# Editing a minibinder against RNA polymerase subunit alpha

The target is the alpha subunit of bacterial DNA-directed RNA polymerase, possibly a single domain of it.

Target sequence: MDEEAIRIRKLLRMTVDELELSVRSHNCLMAANIKTIGDLVRRDEQEMLKFRNFGRKSLSELSKILEEKGIHFGMDVDSYLRKGDD

Starting binder, 88 residues: EDAIERAFRANKRRGKVYKKLSPERQRALRAAFRKDRADMRALRRLAEEGGDENEIIQLQADAFDERDEALDGILDKDEIEEFYREGQ

Predicted structure:
Amino acid sequence: MDEEAIRIRKLLRMTVDELELSVRSHNCLMAANIKTIGDLVRRDEQEMLKFRNFGRKSLSELSKILEEKGIHFGMDVDSYLRKGDD
Amino acid sequence: EDAIERAFRANKRRGKVYKKLSPERQRALRAAFRKDRADMRALRRLAEEGGDENEIIQLQADAFDERDEALDGILDKDEIEEFYREGQ
């Protein structure tokens, strides 16, 4: 069953606006030009700390929200967003 | 210091918040941003001098958490939202 993979693919294509972030976290992602959930989770946590304005509290908030949706930092996003459907 | 106040007043959203703050809160807000700017300059110099990359990343994260905590102590929730609102 690929139902979970289909769910994750759809989620990864959504904008980060769907994550219901604090205004601070949202602005940090916009300043880093991170617009989709896929763009976000393809990065690991250490890469996120390299962005300006991004502290450990914001990272912890993001990690918790991602975990609640069944995804995590450092994912192989391209494996879910395969172009040219089977 | 005057540059920070001018920047706040020149920004439509931040100026609106700033003007309504008591002088004490205005002073605290300017001090928080002066410290943040000083911290960022120090980290940039450390990086240019070949400082440890992982330590710089951790110090940067600490500085951002400190700034955000300071702002939470100065501004209420509605003021934070206006201060960070996108678009002008």

The target's site has two parts. One is helical, with V23, R24, H26, N27, M30 and A31. The other runs from helical Q46, L49 and K50 through the F51–G55 loop to helical R56 and K57. The binder faces them with helices 4 and 5.

All structures and binding changes here are computed by a model that scores each variant's interface, and none is measured. Each step swaps binder residues in the template, the best design so far, and is compared with it.

## Step 1: E53->R and D72->Y

Q: How do E53->R and D72->Y, both in helix 4, fare?

A: Predicted affinity is far lower. In the template, E53 only grazes target K50, while D72 forms a salt bridge with target R24 that neutral tyrosine cannot keep. The variant has no reliable pose, and either swap could be responsible.

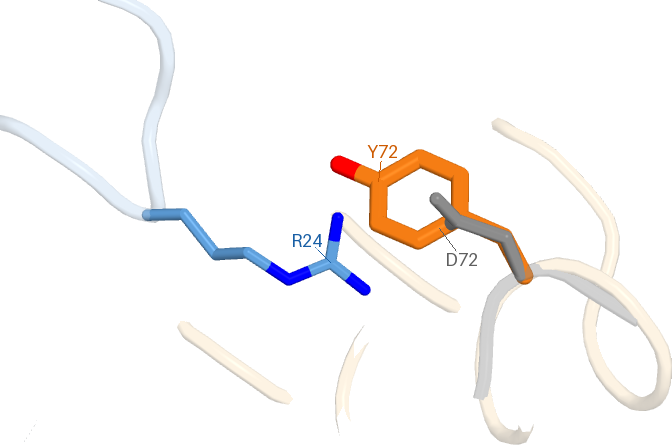
D72->Y near target R24, overlaid on the earlier pose, with the old side chain gray, the new orange and target residues blue. Dashes in these pictures mark polar contacts in a single prediction; the text counts only contacts that most of the models share.

## Step 2: I80->W and E86->R

Q: What follows from I80->W in helix 5 with E86->R in the final loop?

A: The pair is expected to hurt. I80 rests against target R24, and E86 brushes target N27 and M30. Added bulk or the reversed charge may interfere, but the variant's placement is too uncertain to tell.

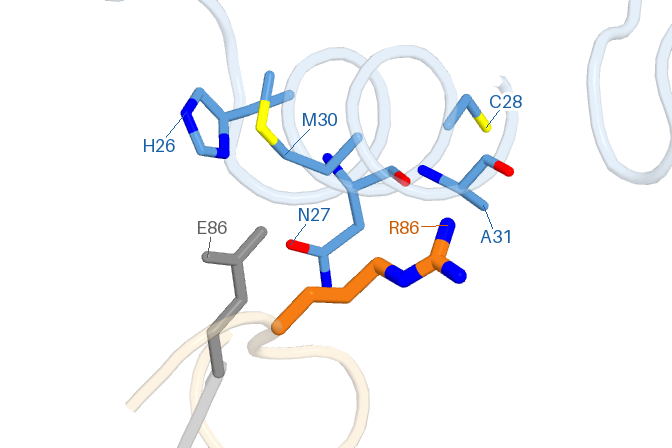
E86->R overlaid on the earlier pose, near target N27, M30 and A31.

## Step 3: Q58->L

Q: What does Q58->L do in helix 4?

A: It is predicted to be tolerated, scoring about level with the template, which stays. Glutamine's hydrogen bond to target R56 gives way to faint contact with target L49 and R56. Binder Q60 also loses its bond to the target's L49 backbone, and A61 its packing on R56. These contacts seem individually dispensable here.

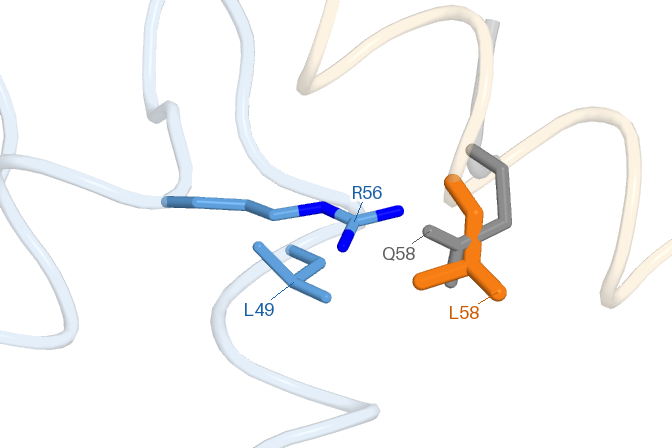
Q58->L with target L49 and R56.

## Step 4: D72->G

Q: How does D72->G fare alone?

A: It is predicted to be severely damaging, and no dependable pose emerges. Glycine removes the carboxylate that pairs with target R24, and its flexibility may also weaken helix 4.

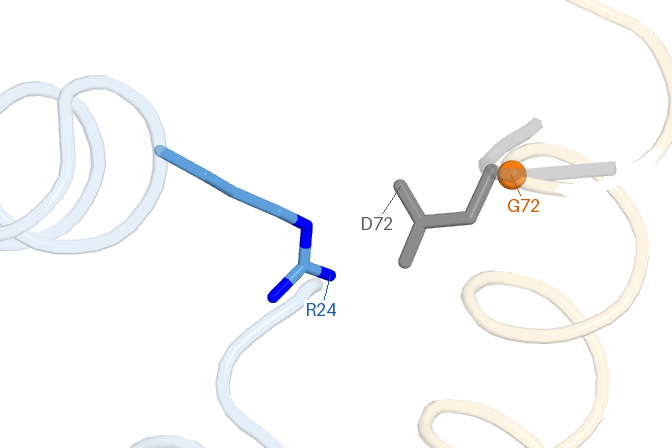
D72->G with target R24.

## Step 5: Q58->E

Q: What happens with Q58->E?

A: Predicted affinity is essentially unchanged, so the template stays. Glutamate makes a salt bridge and a backbone hydrogen bond with target R56, while binder Q60 loses its bond to target L49. Binder D62 already pairs with R56, so a second acid may add little.

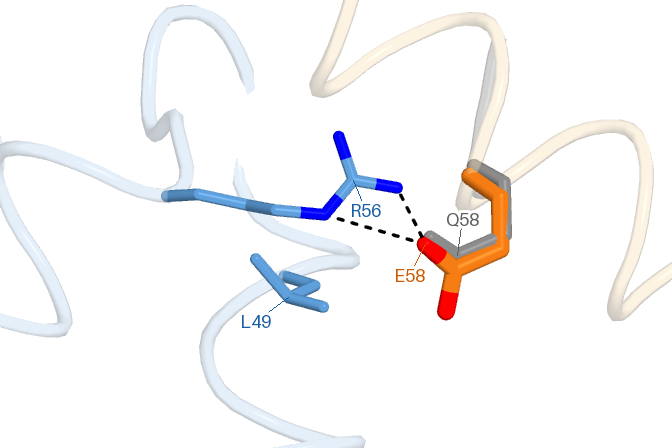
Q58->E with target L49 and R56.

## Step 6: F64->L and L71->N

Q: How do F64->L and L71->N in helix 4 compare with the template?

A: The variant scores far below it and has no trustworthy pose. F64 lies against target R52, N53 and F54, while L71 just reaches target R24. Leucine may cover the loop less well than a ring, or polar asparagine may unsettle the helix.

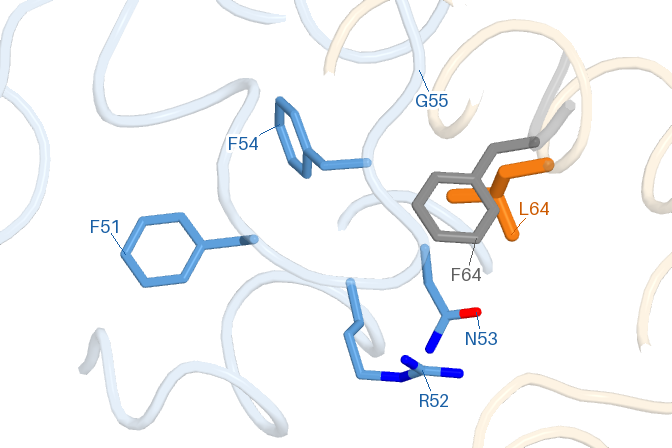
F64->L overlaid on the earlier pose, beside the target's F51–G55 loop.

## Step 7: A61->M and L71->M

Q: What comes of two methionines in helix 4, A61->M and L71->M?

A: The result is inferior by the score, with no clear pose. Small A61 sits against target R56, where a longer chain might not fit. L71, at the fringe of target R24, changes too, so the cause stays open.

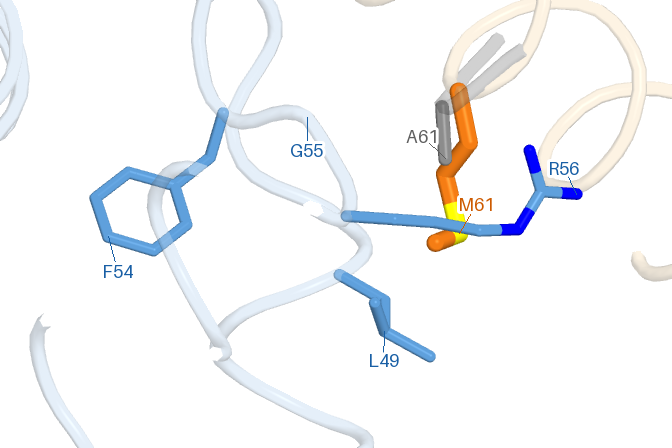
A61->M with target L49, F54, G55 and R56.

## Step 8: Q60->L and Y84->R

Q: What about Q60->L in helix 4 with Y84->R in helix 5?

A: The pair is expected to hurt badly, and the model cannot place the binder with confidence. Leucine cannot keep Q60's hydrogen bond to the target's L49 backbone. Y84 packs against target V23 and R24 and makes a backbone hydrogen bond with N27; arginine would replace its ring with a like charge near R24. Either change could matter.

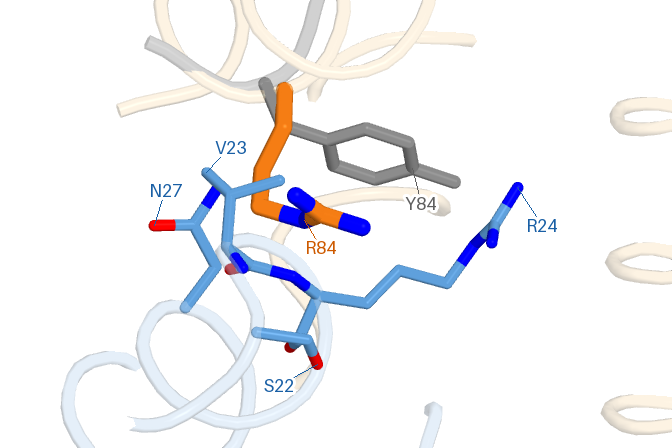
Y84->R overlaid on the earlier pose, near target V23, R24 and N27.

## Step 9: R37->E and F64->Y

Q: How do R37->E in helix 3 and F64->Y in helix 4 fare?

A: The pair is predicted to be advantageous and enters the template. Tyrosine keeps the ring against target R52, N53 and F54 and adds a hydrogen bond to the N53 backbone, though binder Q60 loses its bond to target L49. Position 37 makes no lasting target contact either way. The new bond is a plausible cause, but neither swap is tested alone.

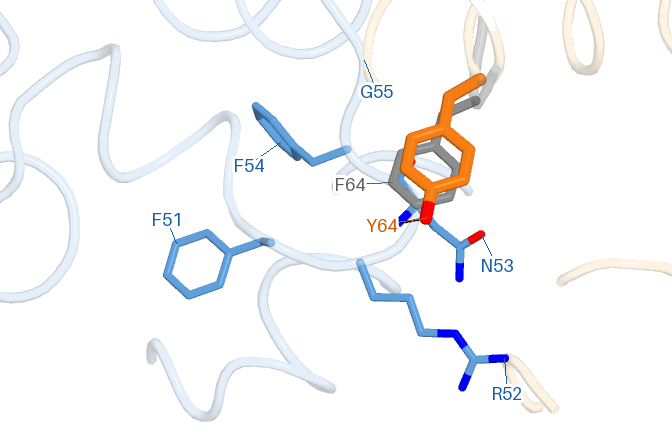
F64->Y beside the target's F51–G55 loop.

## Step 10: L71->V

Q: What does L71->V do in helix 4?

A: Predicted affinity is higher, and valine is carried forward. Both side chains only skim target R24. Binder Q60 regains its bond to the target's L49 backbone, while I80 stops packing against R24. These contacts do not clearly explain the gain.

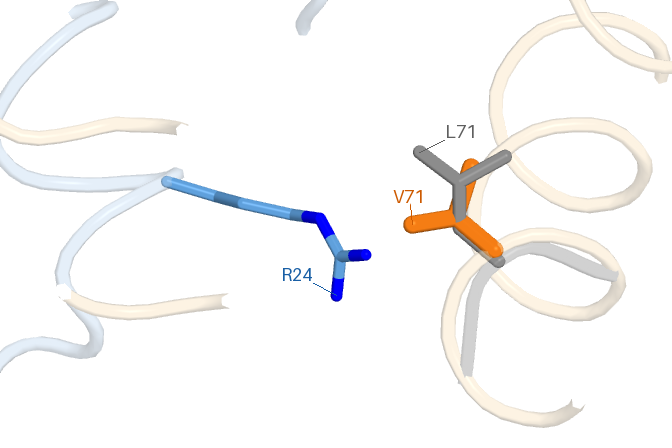
L71->V with target R24.

## Step 11: A61->H

Q: How does A61->H fare in helix 4?

A: It scores far below the template, leaving no credible pose. Alanine nestles against target G55 and R56, and a histidine ring probably lacks room there. Crowding would also fit the methionine result in step 7.

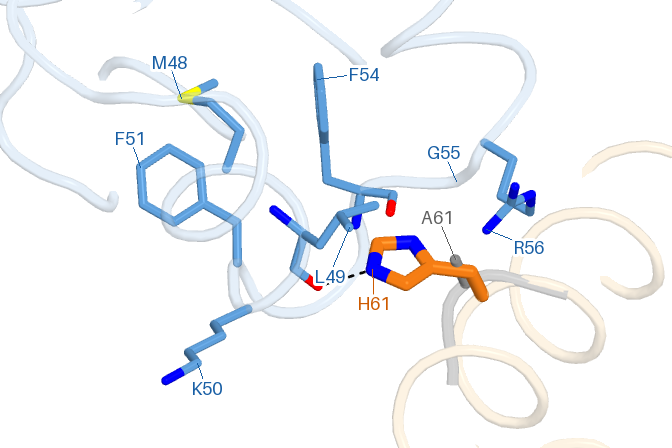
A61->H with target residues including L49, F54, G55 and R56.

## Step 12: D72->W

Q: What is the effect of D72->W?

A: It is predicted to be highly damaging, with the pose unresolved. Like tyrosine and glycine, tryptophan cannot form the salt bridge with target R24. Small and large replacements both score poorly, suggesting that the charge is what counts.

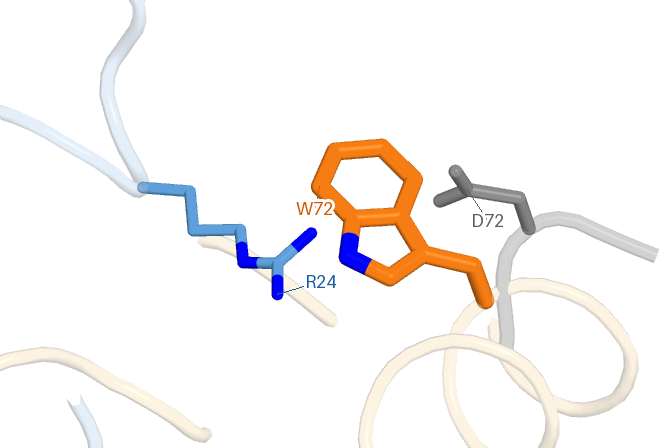
D72->W with target R24.

## Step 13: D62->Q and D65->Q

Q: What happens with D62->Q and D65->Q in helix 4?

A: Predicted affinity is much lower. D62's salt bridge with target R56 disappears, as do D65's packing on target G55–K57 and its hydrogen bonds to the R56 and K57 backbone. The glutamines make only glancing contact, and a new salt bridge from binder D72 to target K57 does not compensate. Short acids probably suit this basic helix start, though their separate contributions are unknown.

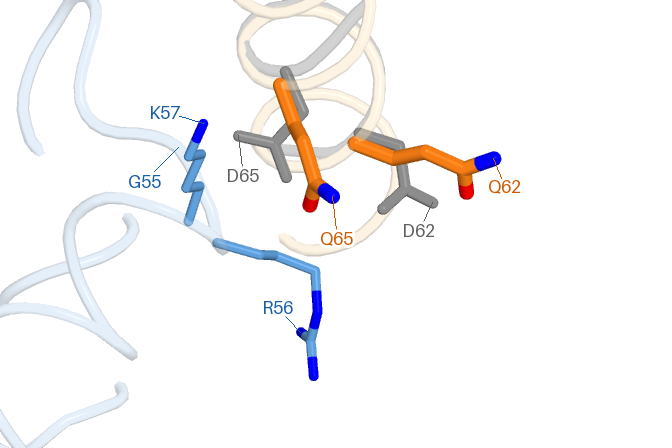
D62->Q and D65->Q with target G55, R56 and K57.

## Step 14: E1->M and E86->W

Q: How do E1->M and E86->W, in loops at opposite ends of the binder, fare?

A: The variant is far superior by the score and becomes the template. E86 lies against target N27, whereas tryptophan packs on target M30 and A31, a nonpolar patch suited to a broad ring. Position 1 has no persistent target contact before or after. The new packing is the likelier explanation, but the swaps are not separated.

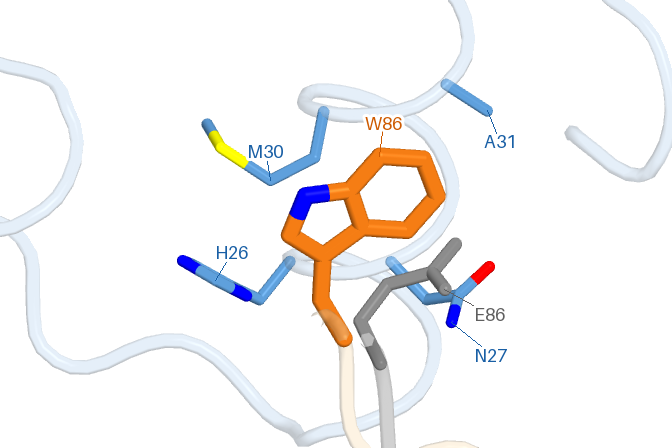
E86->W with target H26, N27, M30 and A31.

## Step 15: I57->D and R85->W

Q: What follows from I57->D in helix 4 with R85->W in the final loop?

A: The variant scores below the template. Position 57 trades packing against target K50 for a salt bridge with it, and binder Q58 loses a backbone hydrogen bond with target R56. Position 85 remains at the margin of target V23 and N27. Nonpolar contact may be worth more than an exposed ion pair here, although tryptophan could share the blame.

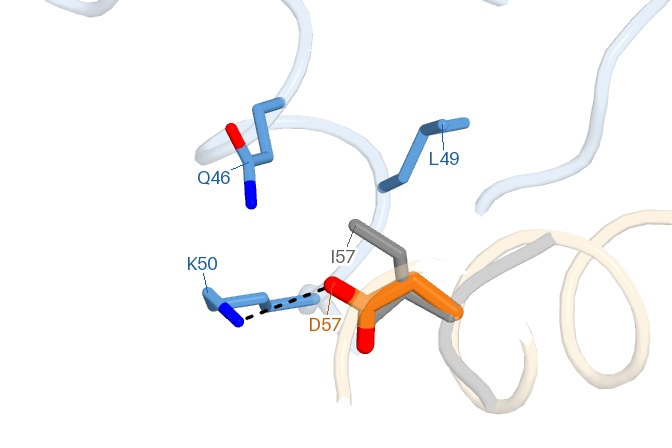
I57->D with target Q46, L49 and K50.

## Step 16: Y64->R and E81->R

Q: How do Y64->R in helix 4 and E81->R in helix 5 fare?

A: They are expected to hurt greatly. R64 hydrogen bonds to the backbone of target L49, F51 and F54 and still packs on N53 and F54, but loses the R52 contact and the N53 bond. Position 81 slips from packing on target V23 to grazing it. Binder Q60 and D68 lose backbone bonds with target L49 and R24, respectively. Added positive charge may suit this basic site poorly.

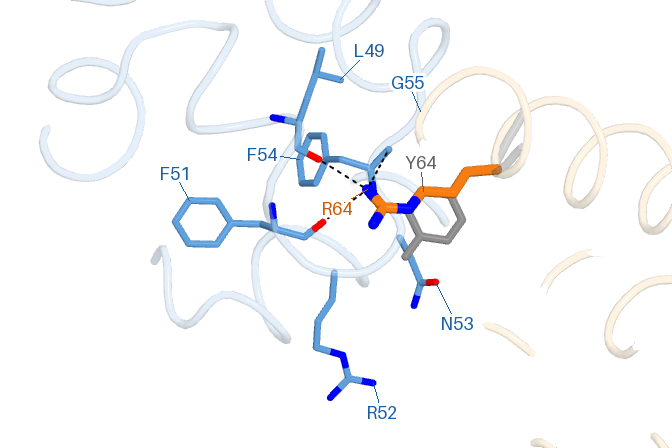
Y64->R with target L49 and the F51–G55 loop.

## What this target wants from a binder

The best design comes from step 14 and carries E1->M, R37->E, F64->Y, L71->V and E86->W. It scores far above the start, with a confidently predicted interface.

Final binder: MDAIERAFRANKRRGKVYKKLSPERQRALRAAFRKDEADMRALRRLAEEGGDENEIIQLQADAYDERDEAVDGILDKDEIEEFYRWGQ

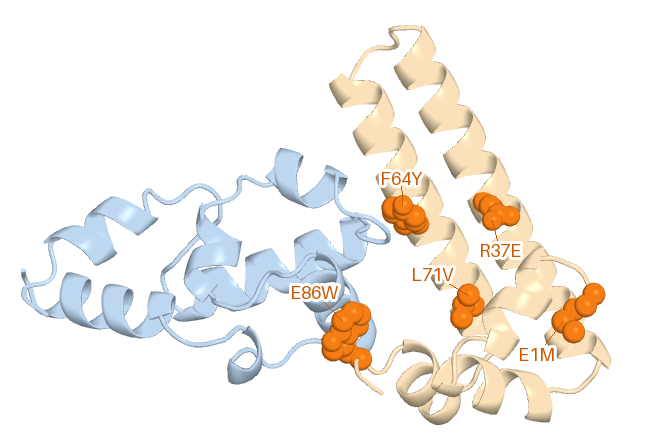
The final complex, with the target pale blue, the binder pale orange and side chains changed from the start as orange spheres.

The predictions favor acids facing the target's basic residues: binder D68 and D72 at R24, D62 at R56, and D65 at the R56–K57 backbone. They also favor a small residue at binder position 61, beside target G55, and valine over leucine at 71. Position 58 accepts glutamine, leucine or glutamate.

With less certainty, since the evidence comes from paired swaps, they favor binder Y64 against the target's R52–F54 loop, Y84 against V23 and R24, W86 against M30 and A31, and I57 against K50.

The changes to avoid, by these predictions, are removing the acid at 72, neutralizing 62 and 65 together, and adding bulk at 61. Every variant that introduces an arginine also scores lower, though always alongside another swap.